Designing a minibinder for a DUF2383 domain-containing protein

The binder covers a mostly helical face of a DUF2383 domain-containing protein from Burkholderiales. This surface includes the target's N-terminus and a strip of hydrophobic side chains bordered by polar and charged ones. The 93-residue binder lies against it mainly through helix 2, with a little contact from helix 1. All structures here are computed, so every effect on binding is a prediction rather than a measurement.

Target: MDFEKYNRLIAAINDQLETIADMTQAQALTGCANEDNPLFKAAMREHKRLTDAAAKLNDQALRALGINQ

Starting binder: MTLDELIEILKKMMSTAEEILEEAQKAPNSKTLEGKEFMNKILLFLISAFETLDEIYLAKSKGDDSPETLAKFEKLVAENEKMYDDVIAVKNS

Modelled complex:
């Protein structure tokens, strides 16, 4: 396992998640955080894709460390 | 193909995708949802390729270059190439 590359990928995912959270928060403050808003739906879809990817990557790192086989 | 050849294919695609990600982070649309969707597509490829590369290195460390192992990894690398091609297609659109 290349943990330097793992750390860079996790950091990039977290940066993306923070930006998406800022977008959805702005939509909530303007009353646009609902399922009728295509920008809100797209943001929530991307958030889920990234959290699923981070979970996969974390499981891979735990297996490499012998913690979660 | 050999395990070493498959490793080099993945490494080359990953190196190019990392450059594209850096460019996308600096692009004028980097803070828009469209820009974030593109960067997410690049990240999903990089994560899949990283996982595949790590599995190939594990097989190589065990000396496992059986025809079954090679066929498995050829299929996984082809799947990663499809994701990579989609990144390239979006970049060029």
């Amino acid at each position: 396992m290349d943990f330097e590359k793992y750390n860079r990928l996790i950091a990039a995912i977290n940066d993306q998640l923070e930006t998406i959270a800022d977008m959805t928060q702005a939509q909530a403050l303007t009353g646009c955080a609902n399922e009728d808003n295509p920008l809100f739906k797209a943001a929530m879809r991307e958030h889920k894709r990234l959290t699923d990817a981070a979970a996969k990557l974390n499981d891979q790192a735990l297996r490499a460390l012998g913690i979660n086989q | 193909m050999t395990l070493d050849e498959l490793i080099e294919i993945l490494k080359k695609m990953m190196s190019t995708a990392e450059e594209i990600l850096e460019e996308a982070q600096k692009a004028p649309n980097s803070k828009t949802l469209e820009g974030k969707e593109f960067m997410n597509k690049i990240l999903l490829f990089l994560i899949s390729a990283f996982e595949t590369l790590d599995e190939i290195y594990l097989a190589k460390s065990k000396g496992d270059d059986s025809p079954e192992t090679l066929a498995k990894f050829e299929k996984l690398v082809a799947e990663n190439e499809k994701m990579y091609d989609d990144v390239i297609a979006v970049k060029n659109s």

Mutations are in the binder, and each mutant is built on and compared with the best design so far, initially the starting binder.

Mutant 1. L43→Y replaces a leucine resting on target A12. The mutation is predicted to be harmful, and no reliable pose emerges. The tyrosine ring may be too bulky to fit against the target's helix.

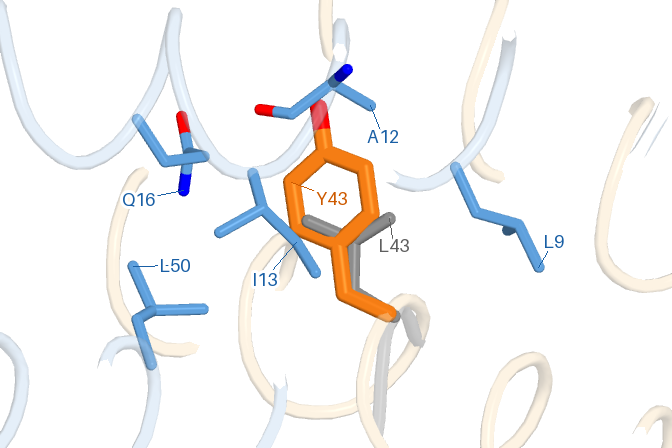
L43→Y overlaid on the earlier pose near target L9, A12 and I13, with the old side chain gray, the new one orange and target residues blue. Throughout, dashed lines are the polar contacts of just the one model drawn; only those that persist from model to model count as bonds in the text.

Mutant 2. E37→S + F50→T removes a glutamate beside like-charged target E46 and a ring touching target M1, D2, K5, Y6, L9, L57 and Q60. Predicted binding is reduced, and the placement is uncertain. Losing the ring's broad contact plausibly outweighs any relief from repulsion.

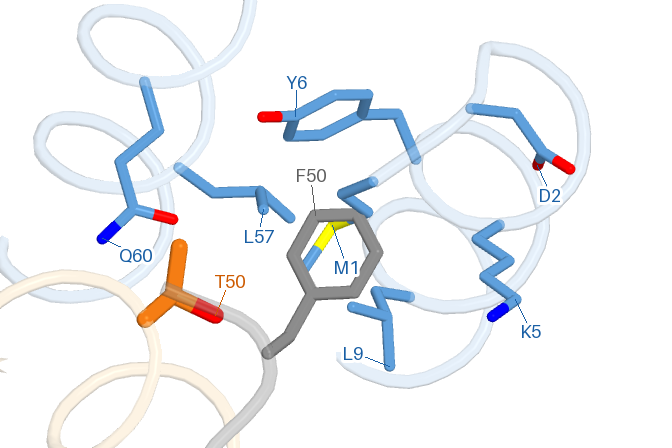
F50→T among target M1, Y6, L9 and L57.

Mutant 3. L44→Y + F50→W enlarges both the leucine against target R49 and the ring in that N-terminal pocket. Predicted affinity is lower. The model cannot settle the binder in place, and either larger ring could be crowding the interface.

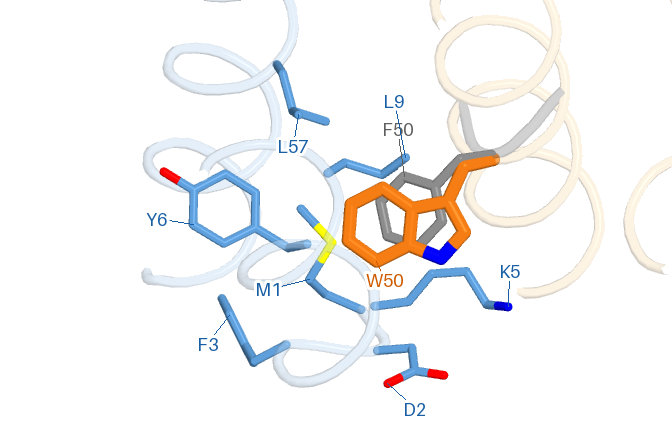
F50→W overlaid on the earlier pose near target M1, Y6, L9 and L57.

Mutant 4. K36→R + E37→H changes a lysine that hydrogen-bonds to target Q16 and lies on T19, along with the glutamate near target E46. The pair is predicted to be harmful. With no dependable pose, the cause is unclear, but removing the like charge is not enough.

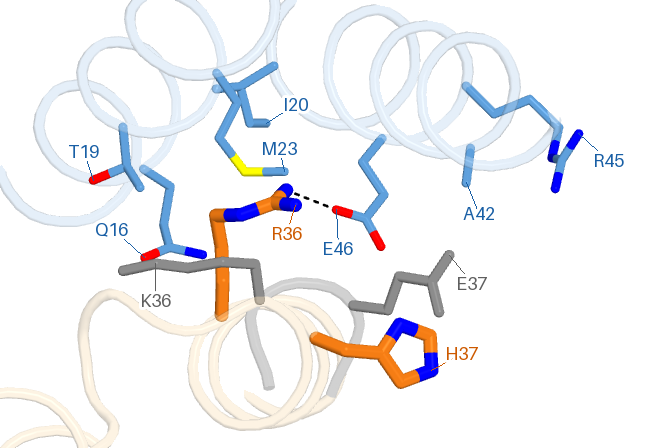
K36→R + E37→H near target Q16, T19 and E46.

Mutant 5. K36→Y + N40→R + I47→Y again replaces the lysine at target Q16. N40 hydrogen-bonds to target E46 and touches target L50, while I47 sits on target I13 and A53. Predicted binding is reduced, with no clear docking position. Three larger side chains may hold the helices apart.

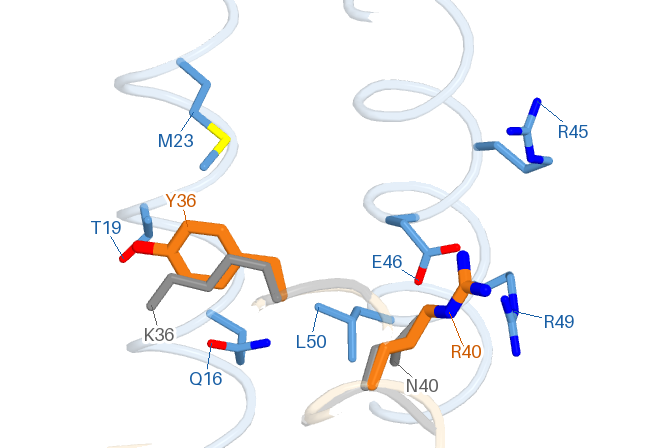
K36→Y + N40→R overlaid on the earlier pose near target Q16, T19, E46 and L50.

Mutant 6. L43→M + F50→M puts methionines on target A12 and in the N-terminal pocket. The change is predicted to be harmless, but is not kept. M43 reaches target L9, A12 and I13, whereas M50 retains only target M1 and L9. Binder I47 gains contacts with target K56 and Q60, while E51 loses its salt bridge to target K56. Gains and losses may cancel.

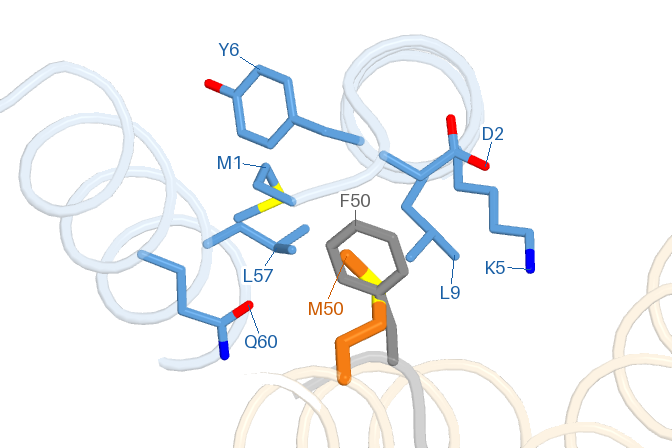
F50→M among target M1, Y6, L9 and L57.

Mutant 7. L33→M + E37→N + I47→L alters a leucine grazing target M23, L39, A42 and A43, the glutamate by target E46, and the isoleucine on target I13 and A53. Predicted affinity is lower, and the pose is unresolved. Leucine's different branching might fit poorly at 47, though any of the three could be responsible.

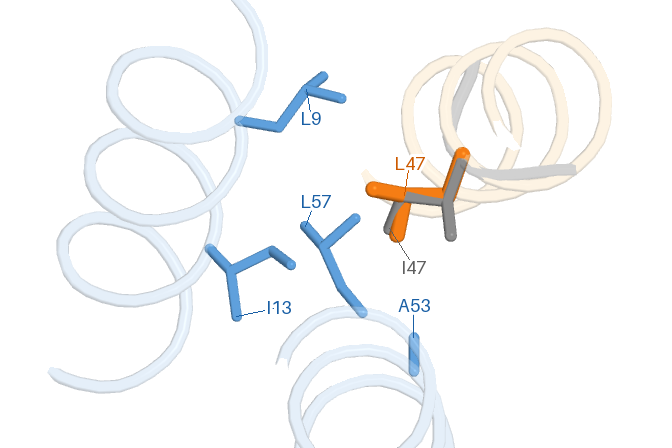
I47→L overlaid on the earlier pose near target I13, A53 and L57.

Mutant 8. E18→K + N40→D + E51→D changes the salt-bridge partners of target K5 and K56, plus the asparagine bonded to target E46. The combination is predicted to be harmful and yields no trustworthy pose. Repulsion is a likely cause, since K18 would face target K5 and D40 would face target E46.

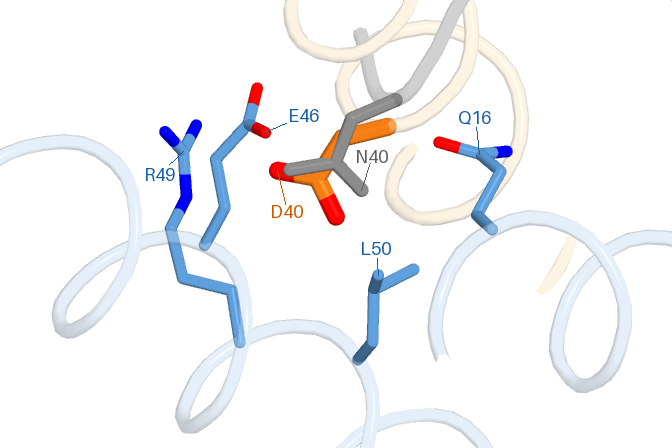
N40→D near target Q16, E46 and R49.

Mutant 9. M39→Q replaces a methionine that only brushes target Q16. Predicted binding is greatly improved, and this becomes the best design so far. Q39 itself still makes little contact. However, binder N40 gains a hydrogen bond to target Q16 and E51 gains a backbone hydrogen bond with target Q60, while binder L46 leaves target L9. Glutamine may suit this polar edge and let the helix settle, though its own contacts do not explain the gain.

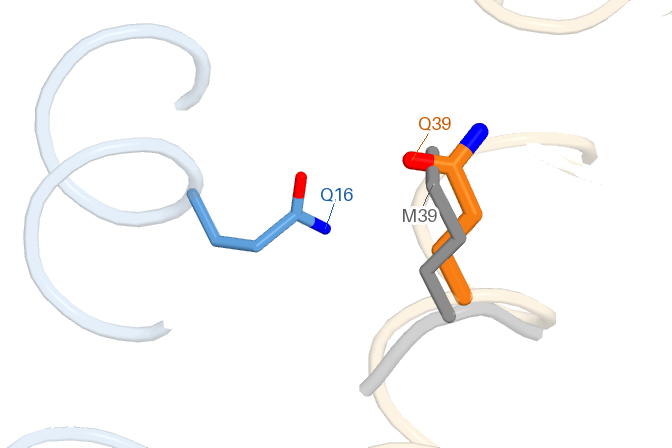
M39→Q beside target Q16.

Mutant 10. E18→R + N40→Y changes the salt-bridge partner of target K5 and an asparagine now bonded to both target Q16 and E46. Predicted affinity is much lower, with no convincing placement. Arginine probably repels target K5, and tyrosine may be too large for position 40.

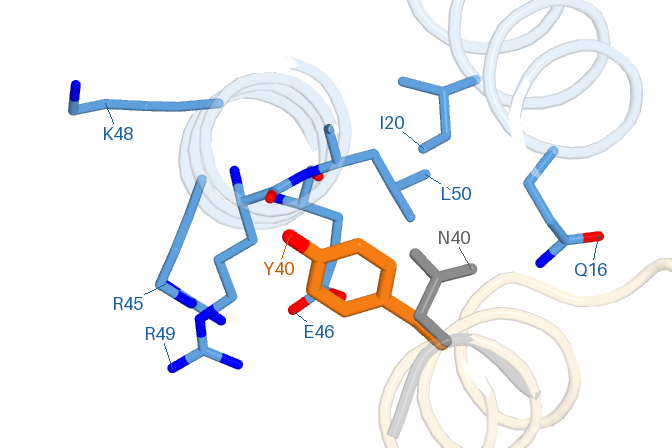
N40→Y overlaid on the earlier pose near target Q16, E46 and L50.

Mutant 11. E18→D + L43→Q + E51→D shortens the glutamates paired with target K5 and K56 and swaps the leucine on target A12 and I13. This is predicted to be very harmful, and the pose is poorly defined. Aspartates may fall short of the lysines, and glutamine would put a polar group on a hydrophobic patch.

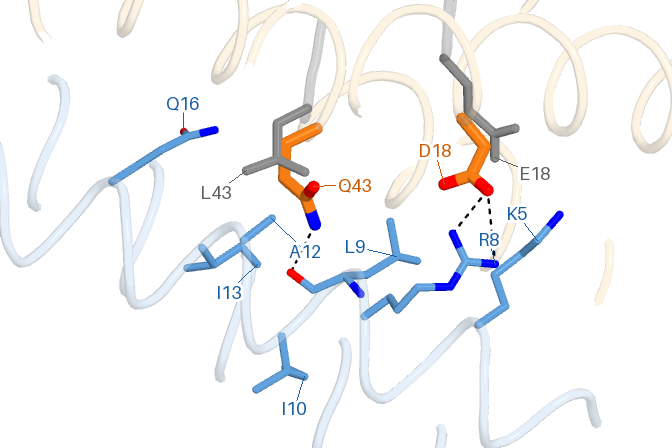
L43→Q + E18→D near target K5, A12 and I13.

Mutant 12. F50→Y adds a hydroxyl to the ring lodged among target M1, D2, K5, Y6, L9 and L57. Predicted binding is sharply reduced, and no credible pose remains. This single mutation suggests that the pocket lacks either room or a hydrogen-bond partner for the hydroxyl.

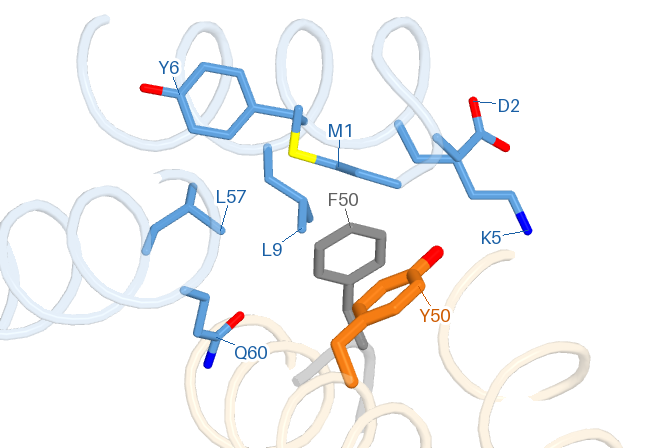
F50→Y among target M1, Y6, L9 and L57.

Mutant 13. L43→I + F50→W reshapes the side chain on target A12 and I13 and enlarges the pocket ring. Predicted affinity is far lower. I43 adds target L9 and W50 keeps most of the pocket contacts, but binder L33, K36 and I47 lose target L39, M23 and I13, respectively. The helix may be shifted, although the contacts do not account for so large a drop.

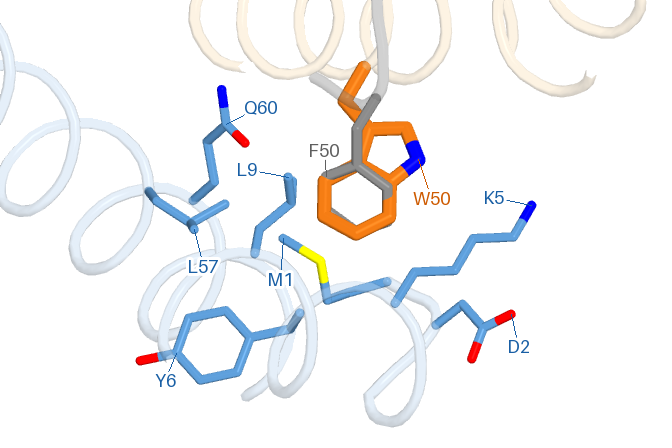
F50→W among target M1, K5, Y6, L9 and L57.

Mutant 14. F50→Q + E51→K + D54→S replaces the pocket ring, the partner of target K56, and an aspartate hydrogen-bonded to target Q60 and the backbone of target M1. The set is predicted to be strongly harmful, and the binder docks differently. Q50 bonds to target Y6 and N58, S54 bonds to target N7, and K51 grazes target N14. The three original residues probably anchor this end of the helix together.

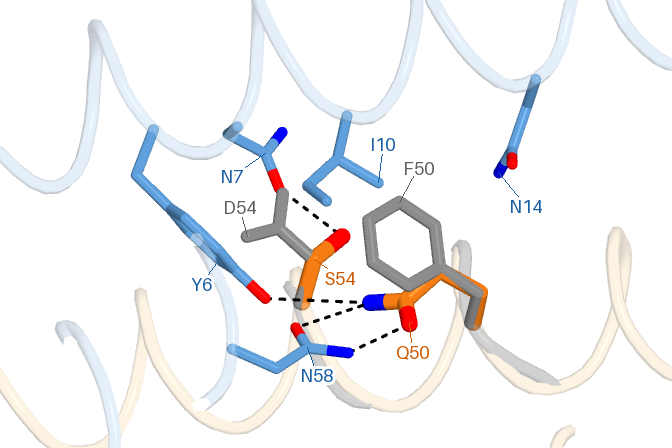
F50→Q + D54→S near target Y6, N7, I10 and N58, with the earlier binder overlaid on the mutant's pose.

Mutant 15. N40→T + L43→Y + E51→A alters the contacts with target Q16 and E46, A12 and I13, and K56 and Q60, respectively. Predicted binding is greatly reduced, leaving the placement in doubt. Tyrosine at 43, unfavorable alone in mutant 1, is a likely contributor, as is the loss of E51's charge.

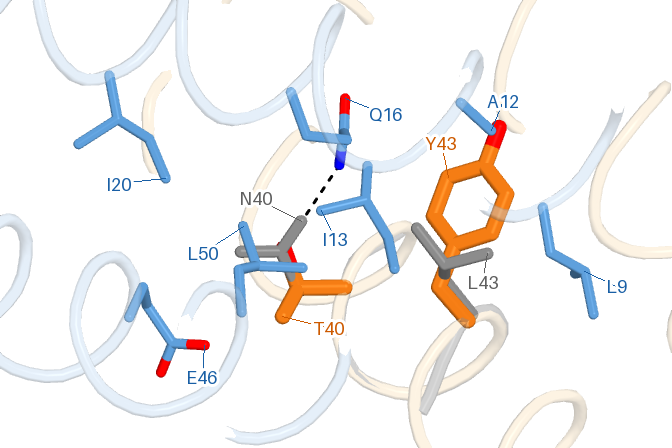
N40→T + L43→Y near target A12, I13, Q16 and E46.

Mutant 16. K36→V + N40→T changes a lysine now lying on target T19 and M23 and the asparagine bonded to target Q16 and E46. The pair is predicted to be helpful, and both mutations are carried forward. V36 meets target I20 and M23 and makes a backbone hydrogen bond with target Q16. T40 keeps the bond to target Q16, and binder K31 gains one to target T19. Compact side chains may let the helices nest more closely. T40 therefore seems unlikely to explain mutant 15.

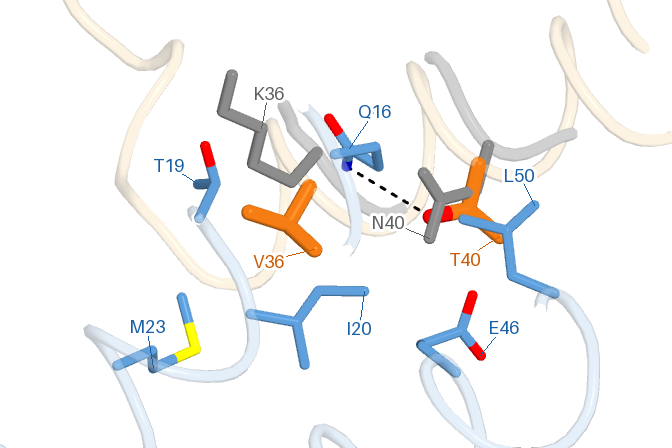
K36→V + N40→T near target Q16, I20, M23 and E46.

Mutant 17. K41→L + L44→E + I47→V changes a lysine with no consistent target contact, the leucine on target R49 and L50, and the isoleucine on target L9, I13, A53 and L57. Predicted affinity is higher, and all three mutations are kept. E44 forms a salt bridge with target R49, V47 rests on target A53, K56 and L57, and L41 only skims target R49. The new charge pair is a plausible reason, but no mutant isolates it.

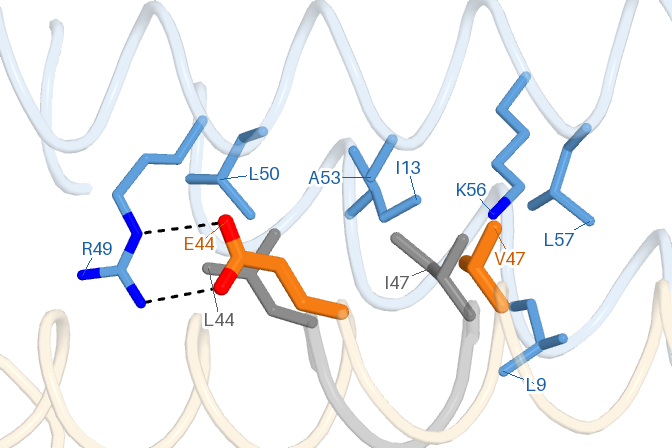
I47→V + L44→E near target R49, A53, K56 and L57.

Mutant 17 is the best design overall, carrying K36→V + M39→Q + N40→T + K41→L + L44→E + I47→V. Its predicted binding is greatly improved over the start, and its interface is modeled with confidence.

Final binder: MTLDELIEILKKMMSTAEEILEEAQKAPNSKTLEGVEFQTLILEFLVSAFETLDEIYLAKSKGDDSPETLAKFEKLVAENEKMYDDVIAVKNS

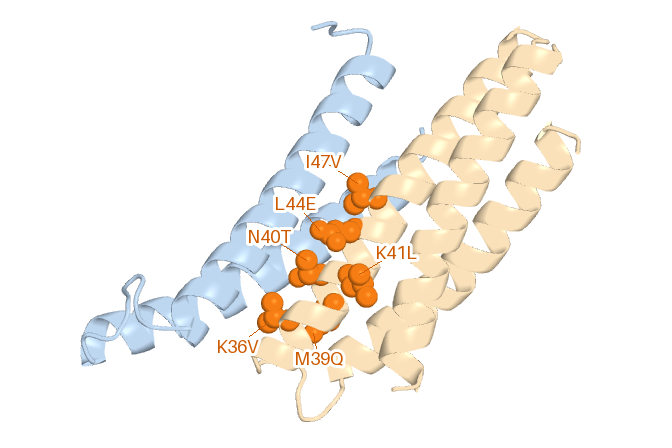
The final complex, with the target pale blue, the binder pale orange and side chains that differ from the start as orange spheres.

The predictions favor a hydrophobic center on binder helix 2: F50 in the target's N-terminal pocket, L43 on target A12 and I13, L46 on target L9, and V47 on target A53 and L57. Methionines at 43 and 50 are tolerated together. Near target Q16, they favor glutamine at 39, which hydrogen-bonds to it in the final model, with compact valine at 36 and threonine at 40 as a pair. Around the rim, the favored design pairs binder E18, E37, E44 and E51 with target K5, R45, R49 and K56/R63, respectively, while binder D54 bonds to target M1 and Q60.

The predictions argue most directly against tyrosine at 43 or 50. Evidence from combined mutations also discourages tryptophan or polar residues at 50, bulky residues at 36, 40 and 47, and shortening or reversing the charges at 18 and 51.